Biochemist: The target is the archaeal 50S ribosomal protein L6, or a domain of it: MKKKIEEVVELGEGVEASYSEGMLKLRKGDVELERKLFSPEIKIEVSDGKIRIFCERGNKNQLKKIKTFRGHVENMLKGLDKEFEYVLEICSVHFPMNVSVEGQELVIKNFLGEKIPRRARILPGVKVEVKGNNVVVSSHSIEAAGQTAANIELATRVRKRDRRIFQDGIYITAKPE

The starting design is a 73-residue minibinder: SAEEEARMHVLRILRYFFHRFIEDEGARTLAEKERAGERFMREIPEGMREFMRAFGVSIPLEEVREFLFRSLQ

Predicted structure:
């Protein structure tokens, strides 16, 4: 059975929003975020300090997608006020790693004794800071922070993994809520 | 303190591997995860001691067990 399904998200004070060609843009002060939110049967309207996410005739599939879109909008709103933070832990059991930020890359030297450094791309708008045994990745965009954290963890990926041996690597140990 | 930070660093990494082990076992229910966690504790006690030694940290395995199993909630 198909029926109208609607979710409404309040923008809050000081938030500017627009939706065009499947792209939602939010701005508050100097922070601007955008994300593609498009599905053929789901409509998004911005008016009167609210974002409406709805489907005129939807079933369980559209309900699921609408709730997902709402979640993304809520994360974008949270990101306008504060940065999302991922924490990675540097695990150097066998070979001391030298980890540093060089431009738009995290550079990892001496991984498993390798002479060629491993590198992880840092996405635009993402701040990466090496603090002792921690790598802290933060951004107003949860998506950009998460992707950068994933890039870092994957940079120390090894071809063979023995579940009984703890491997050197840089691992995500804390995610934003 | 620096000592407490080192202990938490080690514990968080052990937690990462604990959950990866459980995921690799295909455990989905809490009971299944607890059984996989018992296998983890049985199969890698030497590995855990070597790991802690490499970081200059000594945590009784009973305390490590409590930390790891609490994380299943």
């Amino acid at each position: 059975m198909k029926k109208k399904i609607e979710e409404v998200v309040e923008l809050g004070e000081g938030v500017e929003a627009s939706y065009s060609e499947g792209m939602l843009k939010l701005r508050k002060g100097d922070v601007e975020l955008e994300r593609k939110l498009f599905s053929p049967e789901i409509k998004i309207e911005v008016s009167d300090g609210k974002i409406r996410i709805f489907c005129e005739r939807g079933n369980k599939n559209q309900l699921k997608k609408i709730k997902t879109f709402r979640g993304h909008v809520e994360n974008m709103l949270k990101g306008l006020d504060k940065e999302f933070e991922y924490v990675l832990e540097i695990c150097s059991v066998h070979f001391p790693m030298n980890v540093s930020v060089e431009g738009q890359e995290l550079v990892i030297k001496n991984f498993l004794g390798e002479k060629i450094p491993r590198r992880a791309r840092i996405l635009p708008g993402v701040k990466v800071e090496v603090k002792g045994n921690n790598v802290v990745v933060s951004s107003h965009s949860i998506e950009a922070a998460g992707q950068t954290a994933a890039n870092i963890e994957l940079a120390t990926r090894v071809r063979k993994r023995d579940r009984r041996i703890f491997q050197d690597g840089i691992y995500i140990t804390a995610k934003p809520e | 303190s620096a000592e407490e930070e080192a202990r938490m660093h080690v514990l968080r990494i052990l937690r990462y591997f604990f959950h990866r082990f459980i995921e690799d076992e295909g455990a989905r229910t809490l009971a299944e995860k607890e059984r996989a966690g018992e296998r983890f504790m049985r199969e890698i006690p030497e590995g855990m001691r070597e790991f802690m030694r490499a970081f200059g940290v000594s945590i009784p395995l009973e305390e490590v067990r409590e930390f790891l199993f609490r994380s299943l909630q």

Where do they meet?

Structural biologist: On the target, the site runs from Glu89, Ile90 and Cys91 in a strand, through Val93 in a loop, to the strand bearing Tyr171 and Thr173. A loop from Arg163 to Gln167 presents the greasy Ile165 and Phe166, with helical Glu153 and Lys160 nearby. The binder lays its first helix across this surface, supported by the second and third. All structures and binding effects here are computed, not measured.

Biochemist: Every mutation is in the binder, and each step builds on the best design so far, the parent. Take methionine 48 to leucine, in the third helix, where the methionine rests on the target's Phe166. Does the binder hold on any differently?

Structural biologist: Yes, it is predicted to hold on better, and this becomes the parent. Leu48 keeps that contact, while the binder's Phe17 gains the target's Ile165 and Gln167, though some contacts elsewhere lapse. The less flexible leucine may seat the ring more firmly.

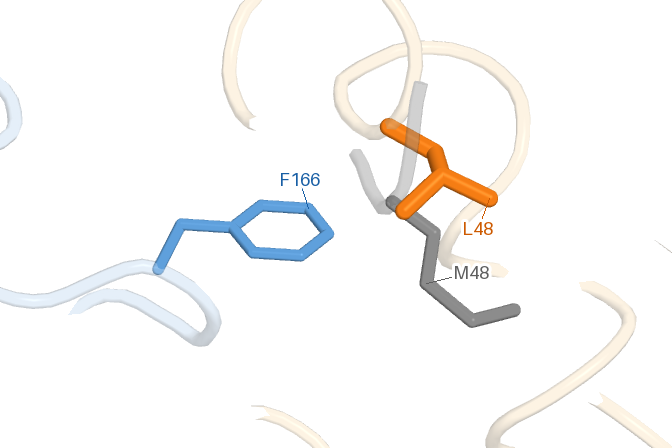
Methionine 48 to leucine beside Phe166, with the old side chain gray, the new one orange and target residues blue. In every panel, a dashed line is a polar contact in that particular model; only those that persist from model to model count as bonds in the text.

Biochemist: Next door, Gly47 only grazes the target's Phe166. What is the outcome of glycine 47 to leucine?

Structural biologist: A reduction in predicted binding. Leu47 does reach Phe166, but contacts along the first helix rearrange, so the added bulk may nudge the binder out of its preferred seat.

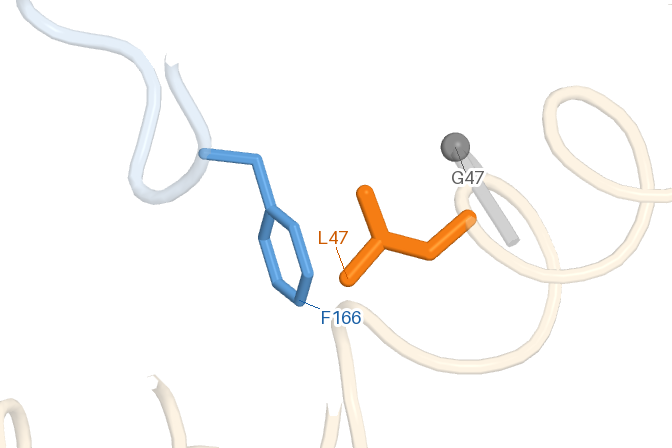
Glycine 47 to leucine near the target's Phe166, with the old binder laid onto the new pose.

Biochemist: In the first helix, Tyr16 hydrogen-bonds to the target's Glu153 and lies against Tyr171. Is tyrosine 16 to glutamate a help, a hindrance or neither?

Structural biologist: A severe hindrance in the prediction, which yields no reliable binding arrangement. Glutamate gives up the ring and would probably put a negative charge beside Glu153.

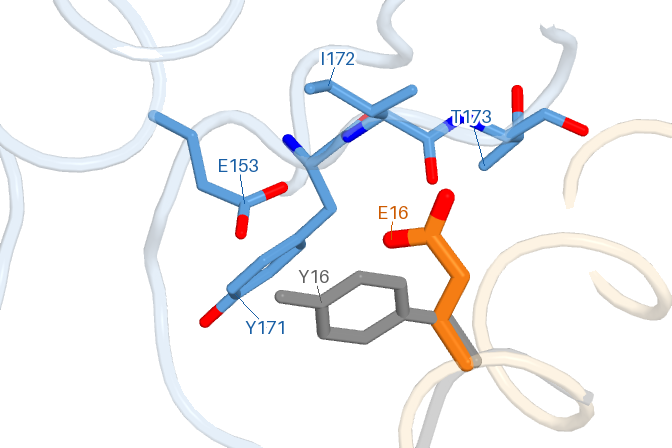
Tyrosine 16 to glutamate, laid onto the parent's pose near the target's Glu153 and Tyr171.

Biochemist: Its neighbor Phe17 sits among the target's Cys91, Ile165, Phe166, Gln167 and Tyr171. Does phenylalanine 17 to leucine strengthen binding?

Structural biologist: No, predicted binding gets far weaker, and the binder cannot be placed with confidence. Leucine is hydrophobic too, but probably too small and differently shaped to span that patch.

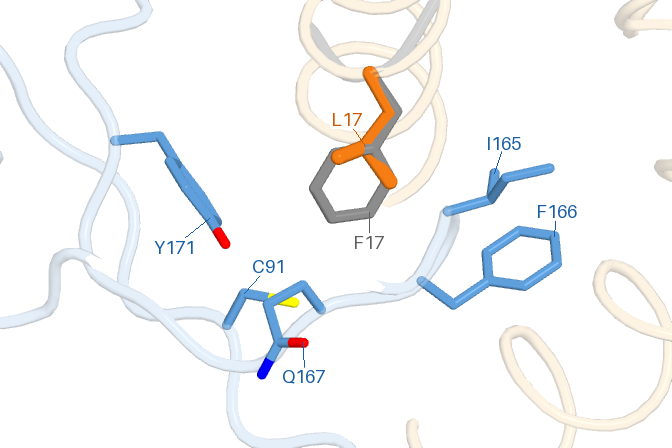
Phenylalanine 17 to leucine, laid onto the parent's pose among the target's Cys91, Ile165, Phe166 and Tyr171.

Biochemist: Now arginine 12 to lysine, phenylalanine 40 to tyrosine and glutamate 43 to aspartate together. Arg12, in the first helix, salt-bridges to the target's Glu89 and touches Thr173. In the second, Phe40 leans on the target's Ile165 and Glu43 brushes it. Any penalty?

Structural biologist: Yes, a predicted penalty, so none is kept. Lys12 preserves the arginine's contacts, but Tyr40 merely skims Phe166 and Asp43 has no lasting partner. The binder's Asp24 also loses its salt bridge to the target's Arg163. No single mutation can be blamed.

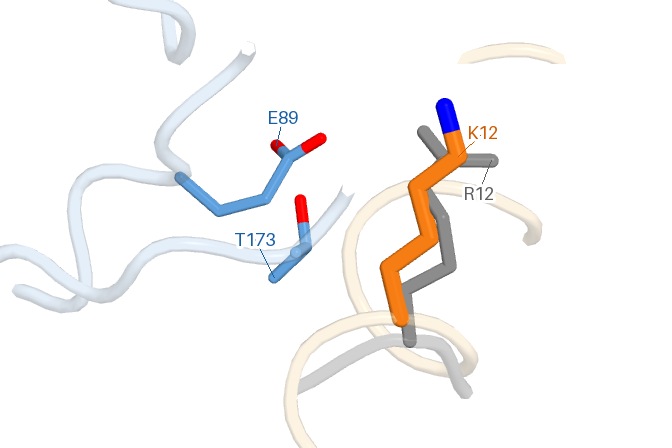
Arginine 12 to lysine beside the target's Glu89 and Thr173.

Biochemist: Ile13, in the first helix, lies against the target's Glu89 and Cys91. Is isoleucine 13 to leucine an upgrade or a downgrade?

Structural biologist: A predicted upgrade, and the new parent. Leu13 has the same partners, and the binder's Ala54 now meets the target's Val93. Leucine branches farther from the backbone and suits helices better, which may ease the fit.

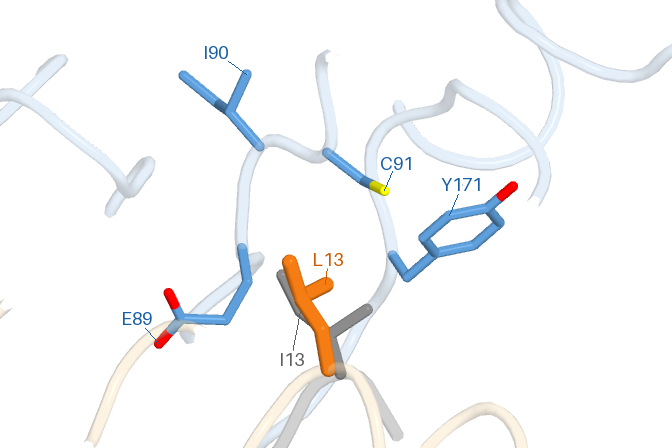
Isoleucine 13 to leucine beside the target's Glu89, Ile90, Cys91 and Tyr171.

Biochemist: Arg12 still pairs with the target's Glu89. With arginine 12 to tyrosine, does the grip change?

Structural biologist: Yes, the modelled binder loses hold badly, with no trustworthy placement. An uncharged ring cannot form the salt bridge, which probably helps position the helix.

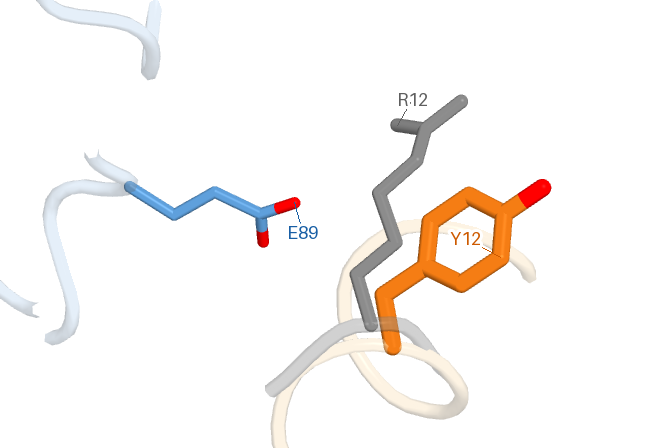
Arginine 12 to tyrosine beside the target's Glu89.

Biochemist: Farther along that helix, Arg20 sits near another positive charge, the target's Arg163. What comes of arginine 20 to tyrosine?

Structural biologist: Predicted binding drops. Tyr20 settles against the target's Arg161, and the binder's Glu25 pairs with Arg163, while Ala54 leaves Val93. Removing a like charge sounds helpful, and these contacts don't readily explain the loss.

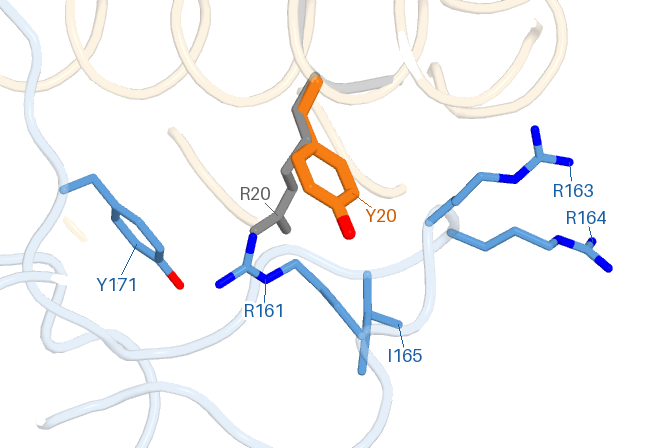
Arginine 20 to tyrosine near the target's Arg161, Arg163 and Tyr171.

Biochemist: Phe40 still covers the target's Ile165. What is your verdict on phenylalanine 40 to valine?

Structural biologist: A hindrance, by the prediction. Val40 hardly reaches Ile165, so the shorter side chain probably leaves that hydrophobic surface less covered.

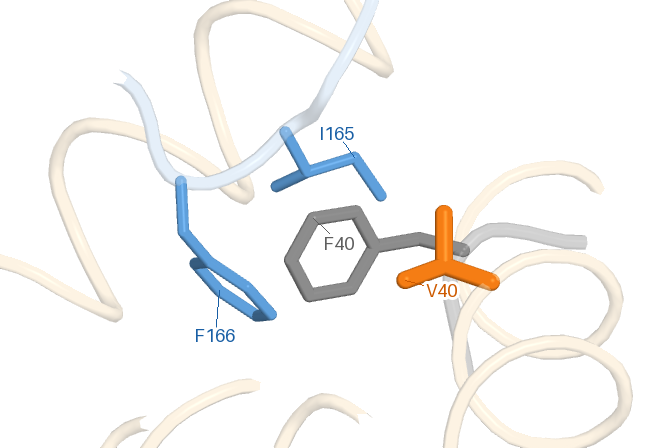
Phenylalanine 40 to valine near the target's Ile165 and Phe166.

Biochemist: Phe21, in the first helix, makes no consistent target contact in this parent. Does phenylalanine 21 to tyrosine strengthen binding?

Structural biologist: Yes, it strengthens predicted binding and is carried forward. Tyr21 lightly touches the target's Ile165, and the binder's Asp24 gains a salt bridge to Lys160. The benefit may be indirect, through how this end of the helix settles.

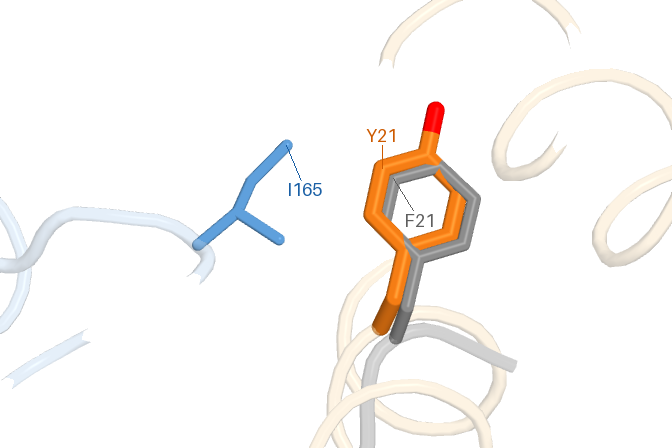
Phenylalanine 21 to tyrosine beside the target's Ile165.

Biochemist: In the third helix, Phe51 nestles against the target's Cys91, Val93 and Phe166. Any penalty from phenylalanine 51 to tyrosine?

Structural biologist: Yes, a large predicted penalty. Tyr51 keeps those neighbors, but the binder's His9 and Arg20 lose packing against the target's Glu89 and Arg163, respectively. A hydroxyl is probably hard to accommodate in such nonpolar surroundings.

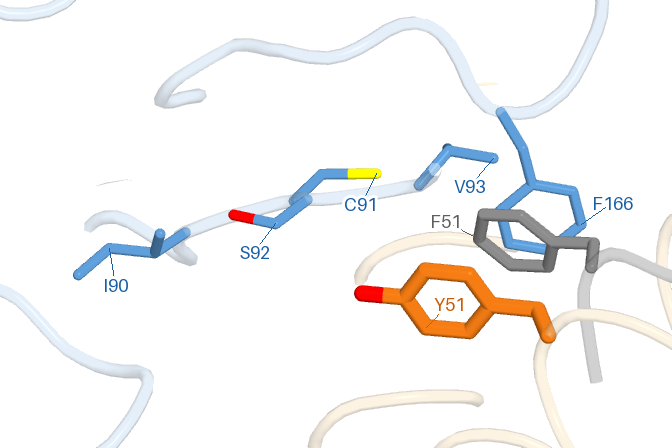
Phenylalanine 51 to tyrosine among the target's Cys91, Val93 and Phe166.

Biochemist: Glu34, in the second helix, has no regular partner on the target. Is glutamate 34 to arginine an upgrade or a downgrade?

Structural biologist: Neither; the prediction shows a sideways move, and the parent stays. Arg34 finds no partner either, so the charge is probably too remote to matter.

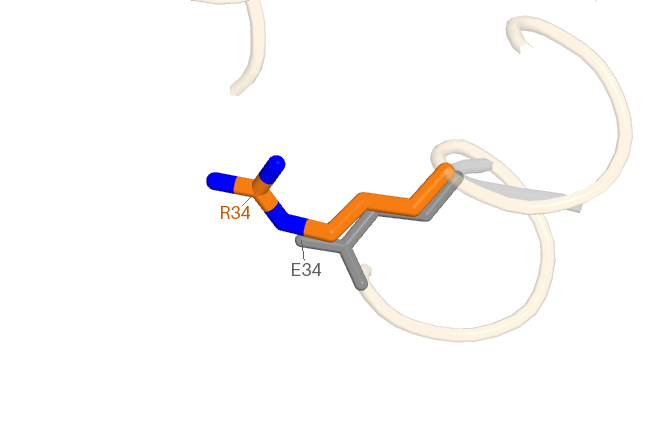
Glutamate 34 to arginine, with no target residue close enough to draw.

Biochemist: Leu14, in the first helix, touches the target's Phe166. Does leucine 14 to phenylalanine alter the hold?

Structural biologist: Yes, the predicted hold loosens. Phe14 still meets Phe166, but the binder's Phe40 comes off Ile165 and Phe55 off Cys91. The larger ring may crowd the packing between the binder's helices.

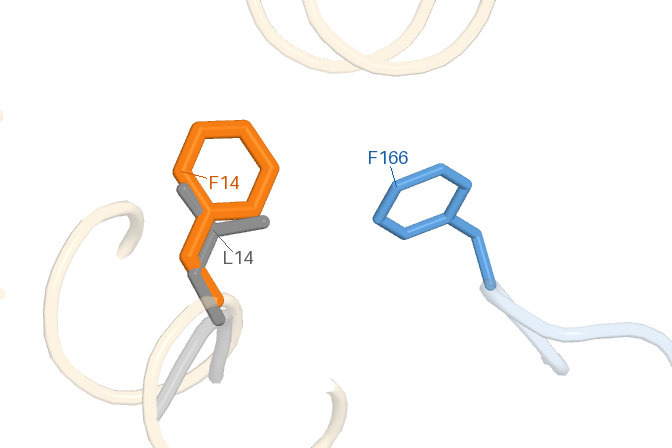
Leucine 14 to phenylalanine beside the target's Phe166.

Biochemist: Consider aspartate 24 to glutamate, isoleucine 44 to asparagine and alanine 54 to serine. Asp24, in the first helix, salt-bridges to the target's Lys160 and Arg163. Ile44, in a loop, contacts Ile165 and Phe166, and Ala54, in the third helix, contacts Val93. What is the combined outcome?

Structural biologist: A predicted improvement, so all three enter the parent. Glu24 keeps the Arg163 bridge and lies against Lys160 without bridging it. Asn44 no longer engages the target, and Ser54 just grazes Val93. These contacts don't explain the gain, and no one mutation can be credited.

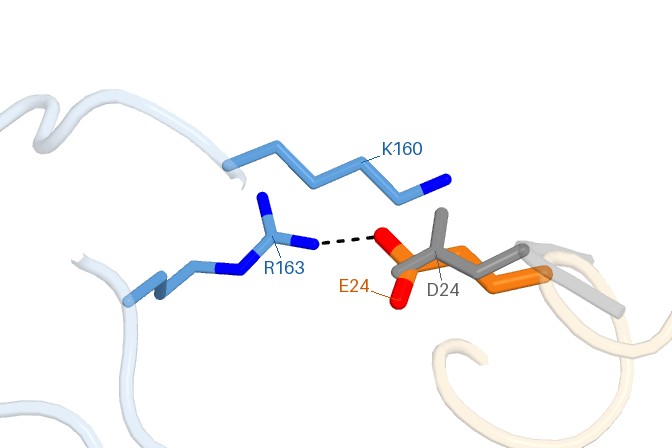
Aspartate 24 to glutamate beside the target's Lys160 and Arg163.

Biochemist: Phe55, in the third helix, rests on the target's Cys91. Does phenylalanine 55 to methionine help or hinder?

Structural biologist: Neither, really; predicted binding is about the same, and Phe55 stays. Met55 only brushes the target's Ser92, suggesting that the ring's contact contributes little.

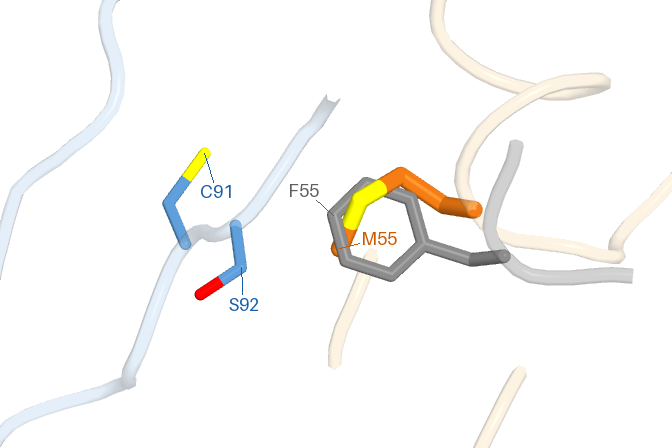
Phenylalanine 55 to methionine near the target's Cys91 and Ser92.

Biochemist: Back to Leu13, against the target's Glu89 and Cys91. Does leucine 13 to tryptophan strengthen binding?

Structural biologist: No, computed binding gets much weaker. Trp13 additionally reaches Tyr171, but the binder's His9 loses its hydrogen bonds to the target's Glu89 and the Ile90 backbone. The big ring likely props the helix away from the strand.

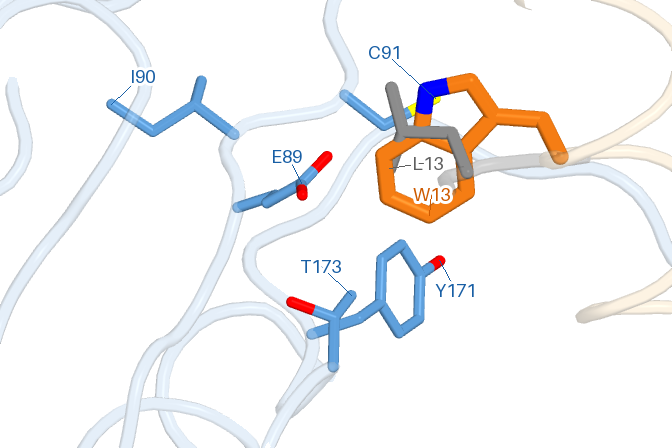
Leucine 13 to tryptophan among the target's Glu89, Cys91 and Tyr171.

Biochemist: Phe17 now contacts the target's Cys91, Ile165, Phe166 and Tyr171. Any penalty from phenylalanine 17 to methionine?

Structural biologist: Yes, a heavy predicted one, with no dependable complex. Together with the leucine result, that suggests the patch needs a broad, flat ring as well as hydrophobicity.

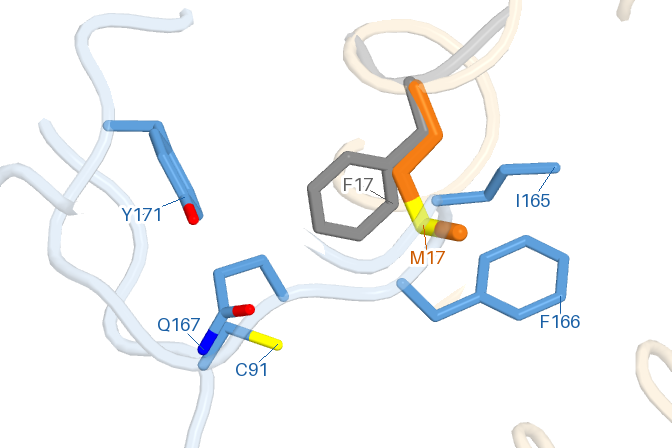
Phenylalanine 17 to methionine, laid onto the parent's pose among the target's Cys91, Ile165, Phe166 and Tyr171.

Biochemist: Leu13 touches the target's acidic Glu89 as well as Cys91. Is leucine 13 to lysine an upgrade or a downgrade?

Structural biologist: A steep predicted downgrade, leaving the binder's position uncertain. Despite the nearby acid, lysine would probably bury its charge where a compact nonpolar side chain fits.

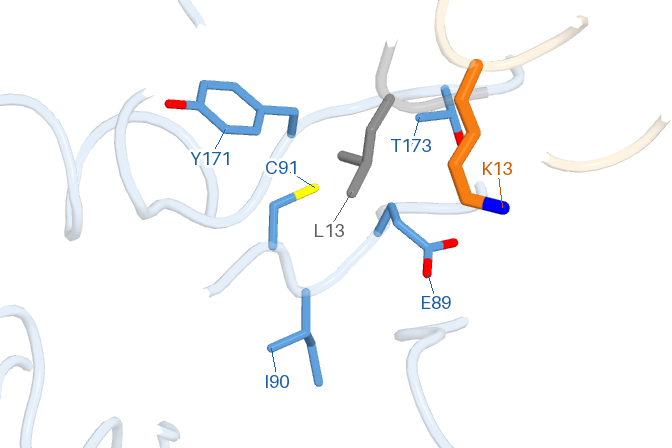
Leucine 13 to lysine among the target's Glu89, Cys91 and Tyr171.

Biochemist: Which design comes out best overall?

Structural biologist: The one carrying Leu13, Tyr21, Glu24, Asn44, Leu48 and Ser54. Its modelled interface is confident, and its predicted binding is far better than the starting design's.

Its sequence is: SAEEEARMHVLRLLRYFFHRYIEEEGARTLAEKERAGERFMRENPEGLREFMRSFGVSIPLEEVREFLFRSLQ

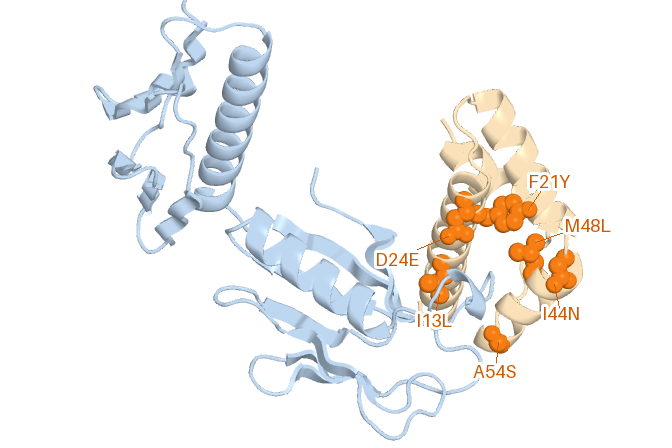
The whole final complex, with the target pale blue, the binder pale orange and side chains that differ from the start as orange spheres.

Biochemist: So what does this target want from a binder?

Structural biologist: The predictions favor a closely fitted hydrophobic center over the target's Cys91, Val93, Ile165, Phe166 and Tyr171. On the binder, that means phenylalanine at 17, 40 and 51, leucine at 13, 14 and 48, and tyrosine at 16, with Tyr21 at the rim.

Polar contacts flank that center. The binder's Arg12 pairs with the target's Glu89, and His9, never mutated here, hydrogen-bonds to the same strand. At the other end, the binder's acidic residue 24 meets the target's Arg163, while arginine at 20 fares better than tyrosine. Binder positions 34 and 55 tolerate the swaps tried.

The predictions disfavor extra bulk at 13, 14 or 47, a positive charge at 13, an acid at 16, a hydroxyl at 51, and losing either the charge at 12 or the rings at 17 and 40.